Client: My target is an ASCH domain-containing protein from Chloroflexota: MNHLVILRQPYLDLILAGVKTVESRLSRRRHPAAGRCRPGDVLYLKQAGGDVRARATVVRVVEVNDIPPGGVAALAEEWGARVAGTGPDDPYWRAKRHARHALFIELANVEPVHIPAAALPRRLPWASAWIVGQPDADTVRRFAPEPPRSLV

My starting design is a 68-residue minibinder: MSRRVRVPLAEVFAPYGARDVPPDLEVEVERAEVFENPDGSRYVEVTARVFVRGLWRRVTVRVPLPPR

The two are predicted to dock like this:
């Protein structure tokens, strides 16, 4: 399953650099991708206001529900730099300190790709910066084909 | 609710790369399902609940099965 995922800087560049290895979503309600994102799925990482610039394979999904007060600080210590490059003191964690639910998606096989935003459907039902089921197979074949199978 | 079973998470994932889990961690397996890739290789997708540092986590991971 493919997913379109919007990121802001510096987080997309941190993924491309191999510094950020976990994508996270913290929210008051359960994130729309929870239960719909599975190992083996592929995230297509779209720059906010820009194009898709990377893809990555999901290798592990961790969901945390019903986070008590202070629980986000504990998650920041646990996930810190893998999510946000400056670690548990990154402003990301303070901005999300009231979240009741968290989704952590461990990534592998990060590849730079380019899919122009104009090649995506014009009307997508974005929910919390996430679309399940996009880009479609035709778009992937046109703009982001898989590497040749003979890697040797 | 699924049946609760005490399973050491490290034993569930250790053959296939579960590195950061203490060996005595208690795990409740919610789902384990076998899948086959187009090339004939198989894996188990495991969803388990684990209690670590005061928080319940629901972890989903893909565990490759050996060839045979």
């Amino acid at each position: 399953m493919n997913h379109l995922v919007i990121l802001r800087q510096p987080y997309l560049d941190l993924i491309l650099a191999g510094v950020k290895t976990v994508e996270s979503r913290l929210s008051r309600r359960r994130h729309p991708a929870a239960g719909r994102c599975r190992p083996g799925d592929v995230l297509y990482l779209k720059q906010a206001g820009g194009d898709v610039r990377a893809r990555a394979t999901v290798v592990r999904v961790v969901e945390v529900n019903d986070i008590p007060p202070g629980g986000v600080a504990a998650l920041a210590e646990e996930w810190g730099a893998r999510v946000a490059g400056t670690g548990p003191d990154d402003p990301y964690w303070r901005a999300k300190r009231h979240a009741r639910h968290a989704l952590f998606i461990e990534l592998a096989n990060v590849e730079p790709v380019h899919i122009p935003a104009a090649a995506l459907p014009r009307r997508l039902p974005w929910a919390s910066a996430w679309i399940v089921g996009q880009p479609d197979a035709d778009t992937v074949r046109r703009f982001a084909p898989e590497p040749p199978r003979s890697l040797v | 609710m699924s049946r609760r079973v005490r399973v050491p998470l490290a034993e569930v994932f250790a053959p296939y790369g579960a590195r950061d889990v203490p060996p005595d961690l208690e795990v409740e397996v919610e789902r384990a399902e076998v899948f086959e890739n187009p090339d004939g290789s198989r894996y188990v997708e495991v969803t388990a609940r684990v209690f670590v540092r005061g928080l319940w986590r629901r972890v989903t991971v893909r565990v490759p099965l050996p060839p045979r």

Where do they meet?

Consultant: The binder's third strand pairs with a target strand through backbone hydrogen bonds to target V61 and E63. Target R38 and P39 lie in a neighbouring loop, and L75 and E78 in a helix. All structures and binding effects here are computed rather than measured, so they may be mistaken.

Client: What is your best estimate for swapping the binder's R to Y at position 57?

Consultant: It weakens binding, by this estimate. Binder R57, on the third strand, packs against target V62 and forms a salt bridge with target E78. Tyrosine adds contact with target V64 but offers E78 only a hydrogen bond. New bonds to target N65 from binder W56 and R58 do not compensate.

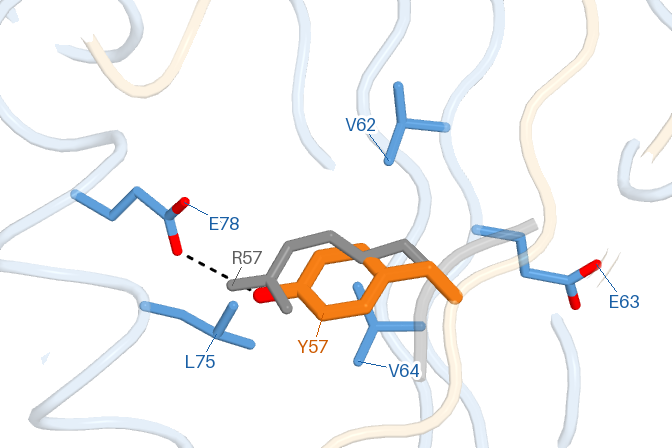
R to Y at binder position 57 near target V62, V64 and E78, with the old side chain gray, the new one orange and target residues blue. Only one of the repeated predictions is pictured each time, with dashes for its possible hydrogen bonds; the text counts only contacts that most of the models share.

Client: How does R to L at position 58 stack up against the parent sequence, our best so far?

Consultant: Roughly level, as predicted. This strand residue loses its salt bridge to target E63 but keeps its backbone hydrogen bond there, suggesting the charge is dispensable. We keep arginine.

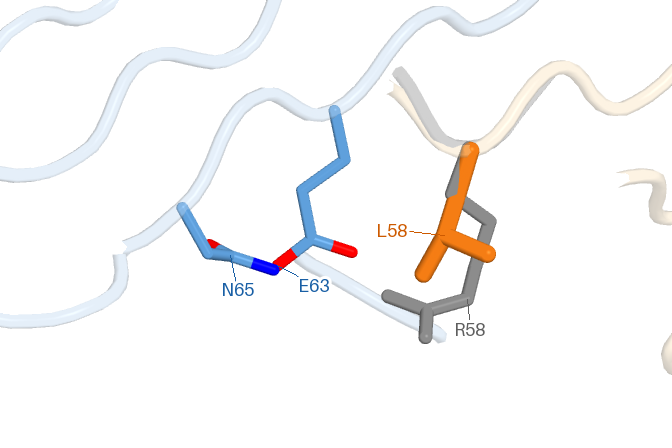
R to L at binder position 58, with target E63 and N65.

Client: Should the mutant with V to I at position 7 bind worse than the parent sequence?

Consultant: No, it should bind about the same. Neither side chain makes steady target contact from this spot in the first helix, so valine stays.

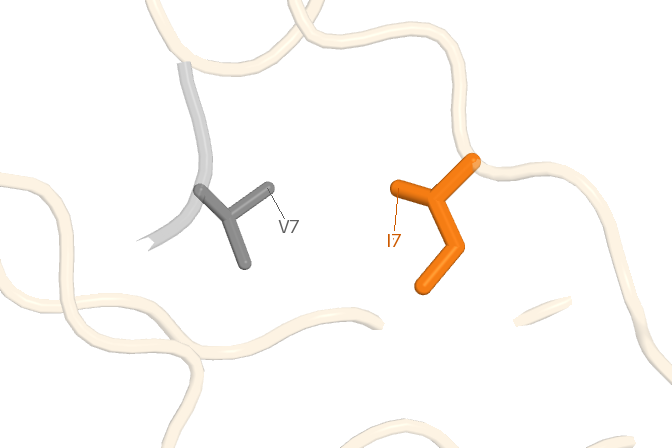
V to I at binder position 7, with the old binder overlaid on the new pose and no target residue close enough to draw.

Client: Would you expect Y to R at position 16 to strengthen, weaken or preserve binding?

Consultant: Strengthen it, by this estimate. Tyrosine in this loop has no lasting target contact, whereas arginine rests against target E106, and binder F13 and A14 gain backbone hydrogen bonds to target R60. Drawing the loop in may outweigh two losses: binder L55's packing on target V64 and binder R58's salt bridge. This becomes the parent sequence.

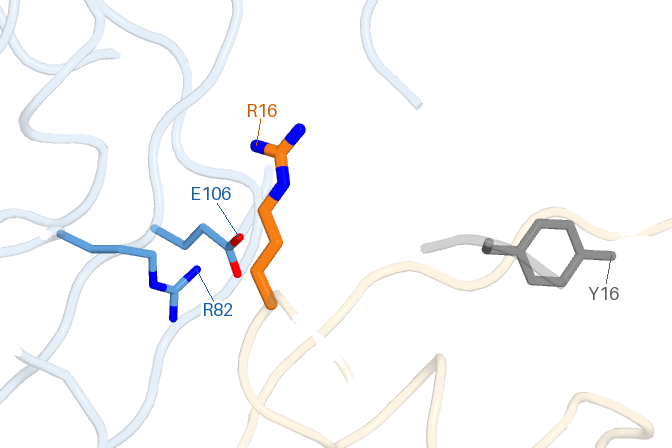
Y to R at binder position 16, with target R82 and E106 and the old binder overlaid on the new pose.

Client: How does A to L at position 14 compare?

Consultant: It is predicted to come out ahead. This loop residue keeps its backbone bond to target R60, though binder F13 loses its own. Binder P15 now packs against target W79 and R82, so leucine may help seat the loop on the target helix. We carry it forward.

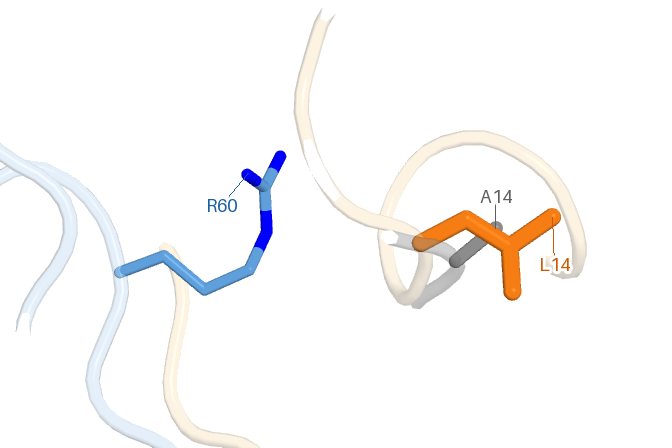
A to L at binder position 14, with target R60.

Client: We are deciding what to keep, so should V to N at position 12 bind worse?

Consultant: No, about the same is expected. Both residues bond to target R60 through the backbone of the first helix, which needs no particular side-chain chemistry. Valine stays.

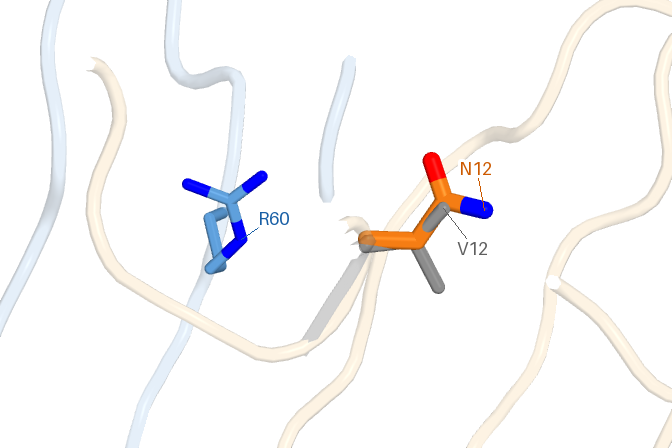
V to N at binder position 12, with target R60.

Client: What is your estimate for R to Y at position 57 in the current parent sequence?

Consultant: Weaker binding, by this estimate. The ring keeps arginine's packing on target V62 and V64 and adds L75 and W79, but the salt bridge to target E78 goes, and binder R16 leaves target E106. Extra hydrophobic contact apparently does not repay those losses.

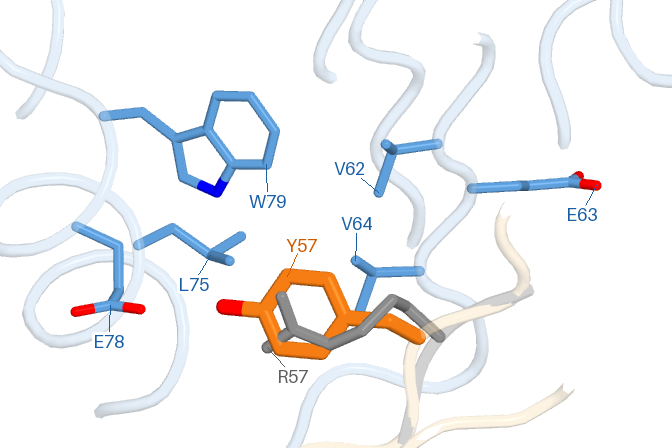
R to Y at binder position 57, with target V62, V64, L75, E78 and W79.

Client: Where does V to D at position 61 stand against the parent sequence?

Consultant: Far behind it in predicted binding. Binder V61 packs against target R60, and aspartate keeps that contact and adds a salt bridge. However, binder P15 loses target R82, binder R57 loses target V64, and binder R58 nears the like-charged target R30 while regaining its bridge to target E63. Aspartate suits strands poorly and is costly to shield from water, which may explain the drop.

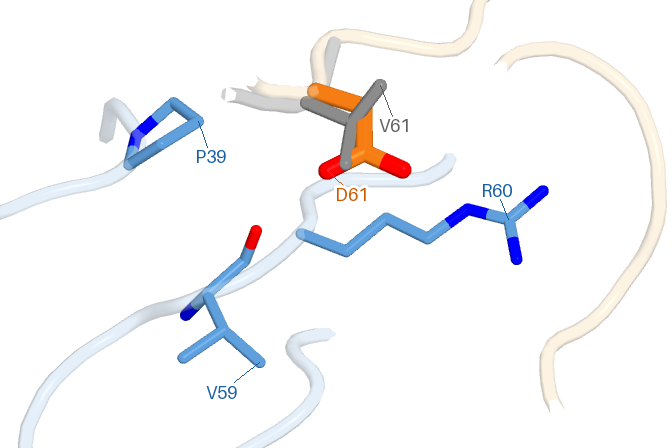
V to D at binder position 61, with target P39, V59 and R60.

Client: Should the mutant with R to W at position 58 bind worse?

Consultant: Yes, it is expected to bind worse. The pose shifts: tryptophan packs on target N65 and D66, and its backbone bond moves from target E63 to N65. Binder P15 and Y43 find new contacts, but binder R16, E45 and L55 lose target E106, R38 and L75, respectively. The bulky ring probably upsets the strand pairing.

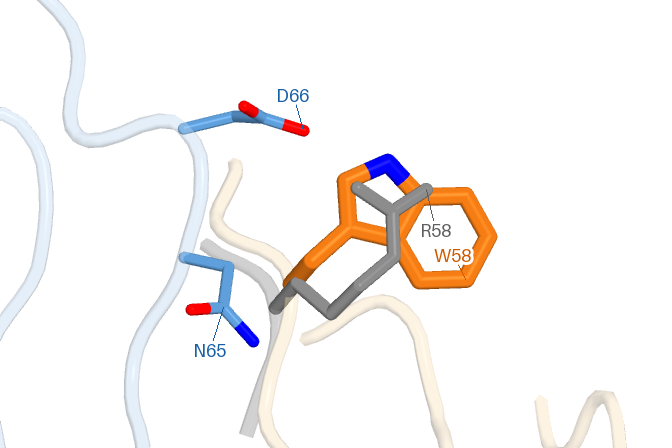
R to W at binder position 58, with target N65 and D66 and the old binder overlaid on the new pose.

Client: What would you estimate for L to V at position 14?

Consultant: Binding weakens, by this estimate. The backbone bond to target R60 survives, but binder P15 comes off target R82. Like alanine, valine may be too short to position the loop well.

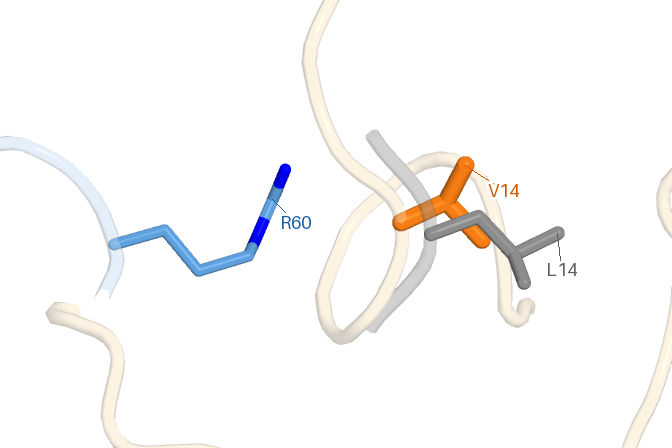
L to V at binder position 14, with target R60.

Client: How does R to V at position 58 stack up?

Consultant: About level in the predictions. Valine suits a strand and preserves the backbone bond to target E63. The parent sequence stands.

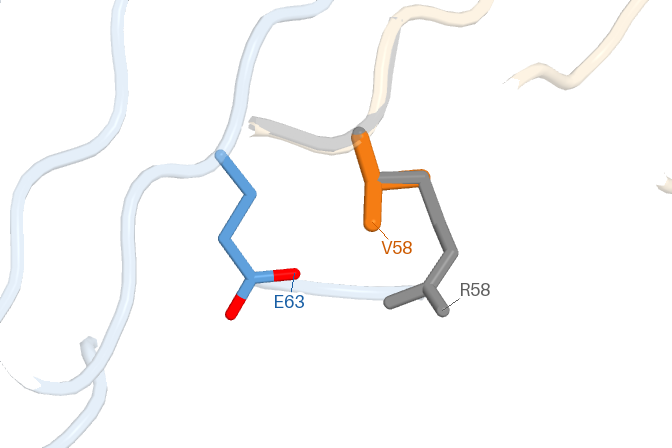
R to V at binder position 58, with target E63.

Client: Should P to I at position 8 bind worse than the parent sequence?

Consultant: No, it should bind better. Neither residue touches the target steadily, and binder R16 even loses its packing and salt bridge with target E106, so contacts do not explain the gain. Isoleucine might favor the first helix's bound shape. This mutant is the new parent sequence.

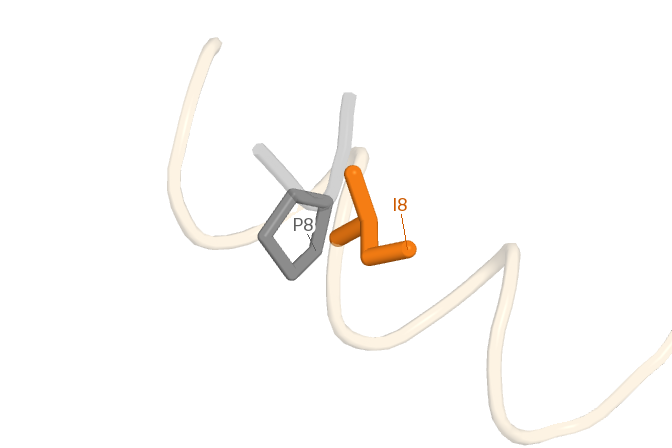
P to I at binder position 8, with no target residue close enough to draw.

Client: Do you expect R to Q at position 57 to strengthen, weaken or preserve binding?

Consultant: Preserve it, by this estimate. Glutamine still packs on target V62 and V64, with a hydrogen bond to target E78 replacing the salt bridge, and binder R16 returns to target E106. Given tyrosine's results, a flexible polar side chain seems to matter more than charge. We retain arginine.

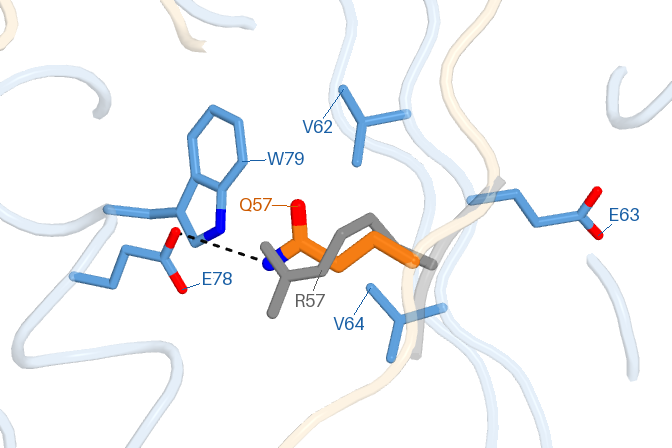
R to Q at binder position 57, with target V62, V64 and E78.

Client: How does L to F at position 14 compare with the parent sequence?

Consultant: It is predicted to fall far behind. The backbone bond to target R60 disappears, and phenylalanine only grazes target R60 and E78. A salt bridge gained between binder R53 and target E78 does not rescue it. The ring is probably too bulky for this loop position.

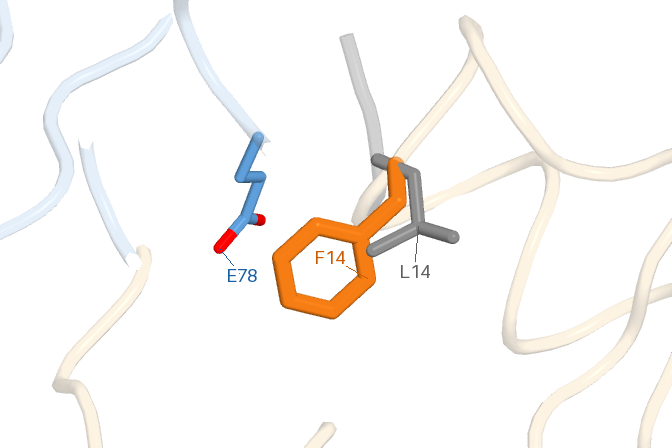
L to F at binder position 14, with target E78.

Client: Should the mutant with V to A at position 12 bind worse?

Consultant: Yes, the prediction is worse. Alanine packs on target R60, and its backbone bond switches from there to target R82. Binder P15 loses target W79, and binder R16 loses its backbone bond to target R82. Since asparagine is tolerated, some side-chain bulk may be needed to hold the loop in place.

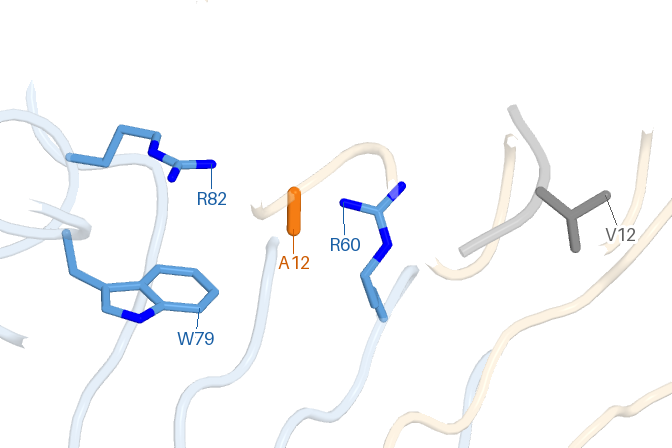
V to A at binder position 12, with target R60, W79 and R82 and the old binder overlaid on the new pose.

Client: What is your estimate for R to K at position 58?

Consultant: Binding is preserved, by this estimate. Lysine keeps both the positive charge and the backbone bond to target E63. With no gain, we leave the swap out.

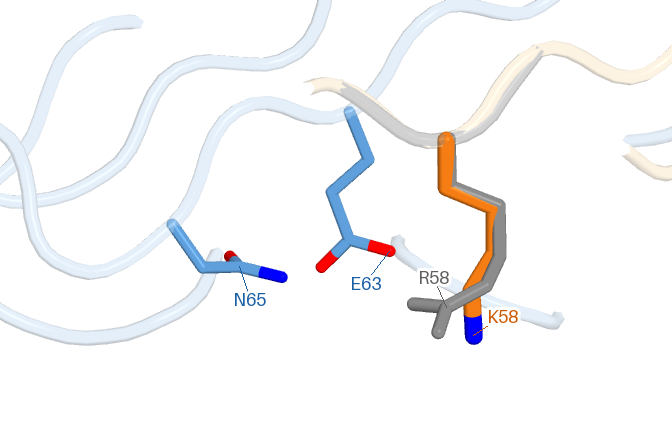
R to K at binder position 58, with target E63 and N65.

Client: How does E to I at position 45 stack up?

Consultant: Behind the parent sequence, as modelled. Binder E45, on the second strand, forms a salt bridge with target R38. Isoleucine trades that for packing on target P39, and binder R62 loses its hydrogen bond to P39's backbone. This target loop seems to prefer polar partners.

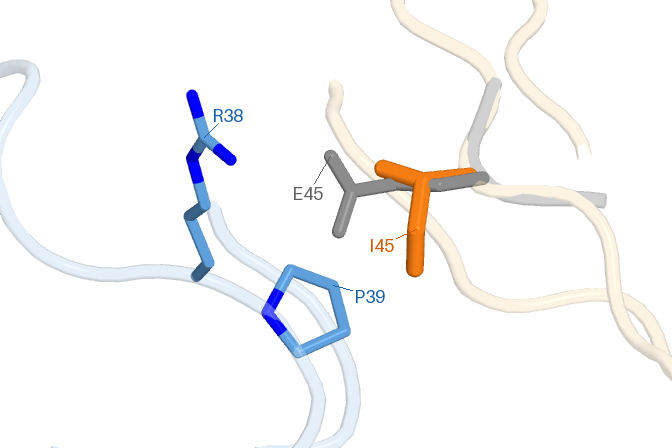
E to I at binder position 45, with target R38 and P39.

Client: Should R to M at position 58 bind worse?

Consultant: No, it should bind about the same. Methionine also maintains the backbone bond to target E63, and the parent sequence is unchanged.

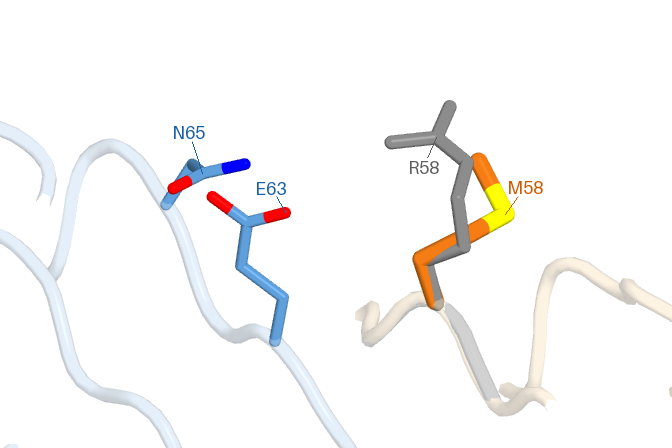
R to M at binder position 58, with target E63 and N65.

Client: Which design is best overall?

Consultant: The one combining Y to R at position 16, A to L at position 14 and P to I at position 8. It is predicted to bind far better than the start, with a confidently modelled interface: MSRRVRVILAEVFLPRGARDVPPDLEVEVERAEVFENPDGSRYVEVTARVFVRGLWRRVTVRVPLPPR

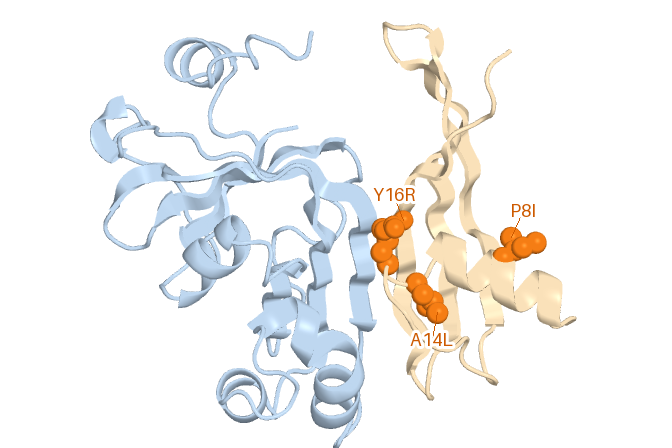
The whole final complex, with the target pale blue, the binder pale orange and side chains that differ from the start as orange spheres.

Client: So what does this target want from a binder?

Consultant: The predictions favor an intact strand pairing, with the backbones of binder positions 58 and 60 bonded to target E63 and V61. Position 58 accepts varied side chains, though not tryptophan. Around it, they favor hydrophobic binder L55, V59 and V61, flexible polar arginine or glutamine at 57 reaching target E78, and binder E45 and R62 holding target R38 and P39.

They also favor a helix and loop seated against target R60, W79 and R82, with isoleucine at binder position 8, valine or asparagine at 12, leucine at 14, proline at 15 and arginine at 16. They argue most strongly against phenylalanine at 14 and aspartate at 61, and also against tyrosine at 57, isoleucine at 45 and smaller side chains at 12 or 14, even where a swap adds a contact.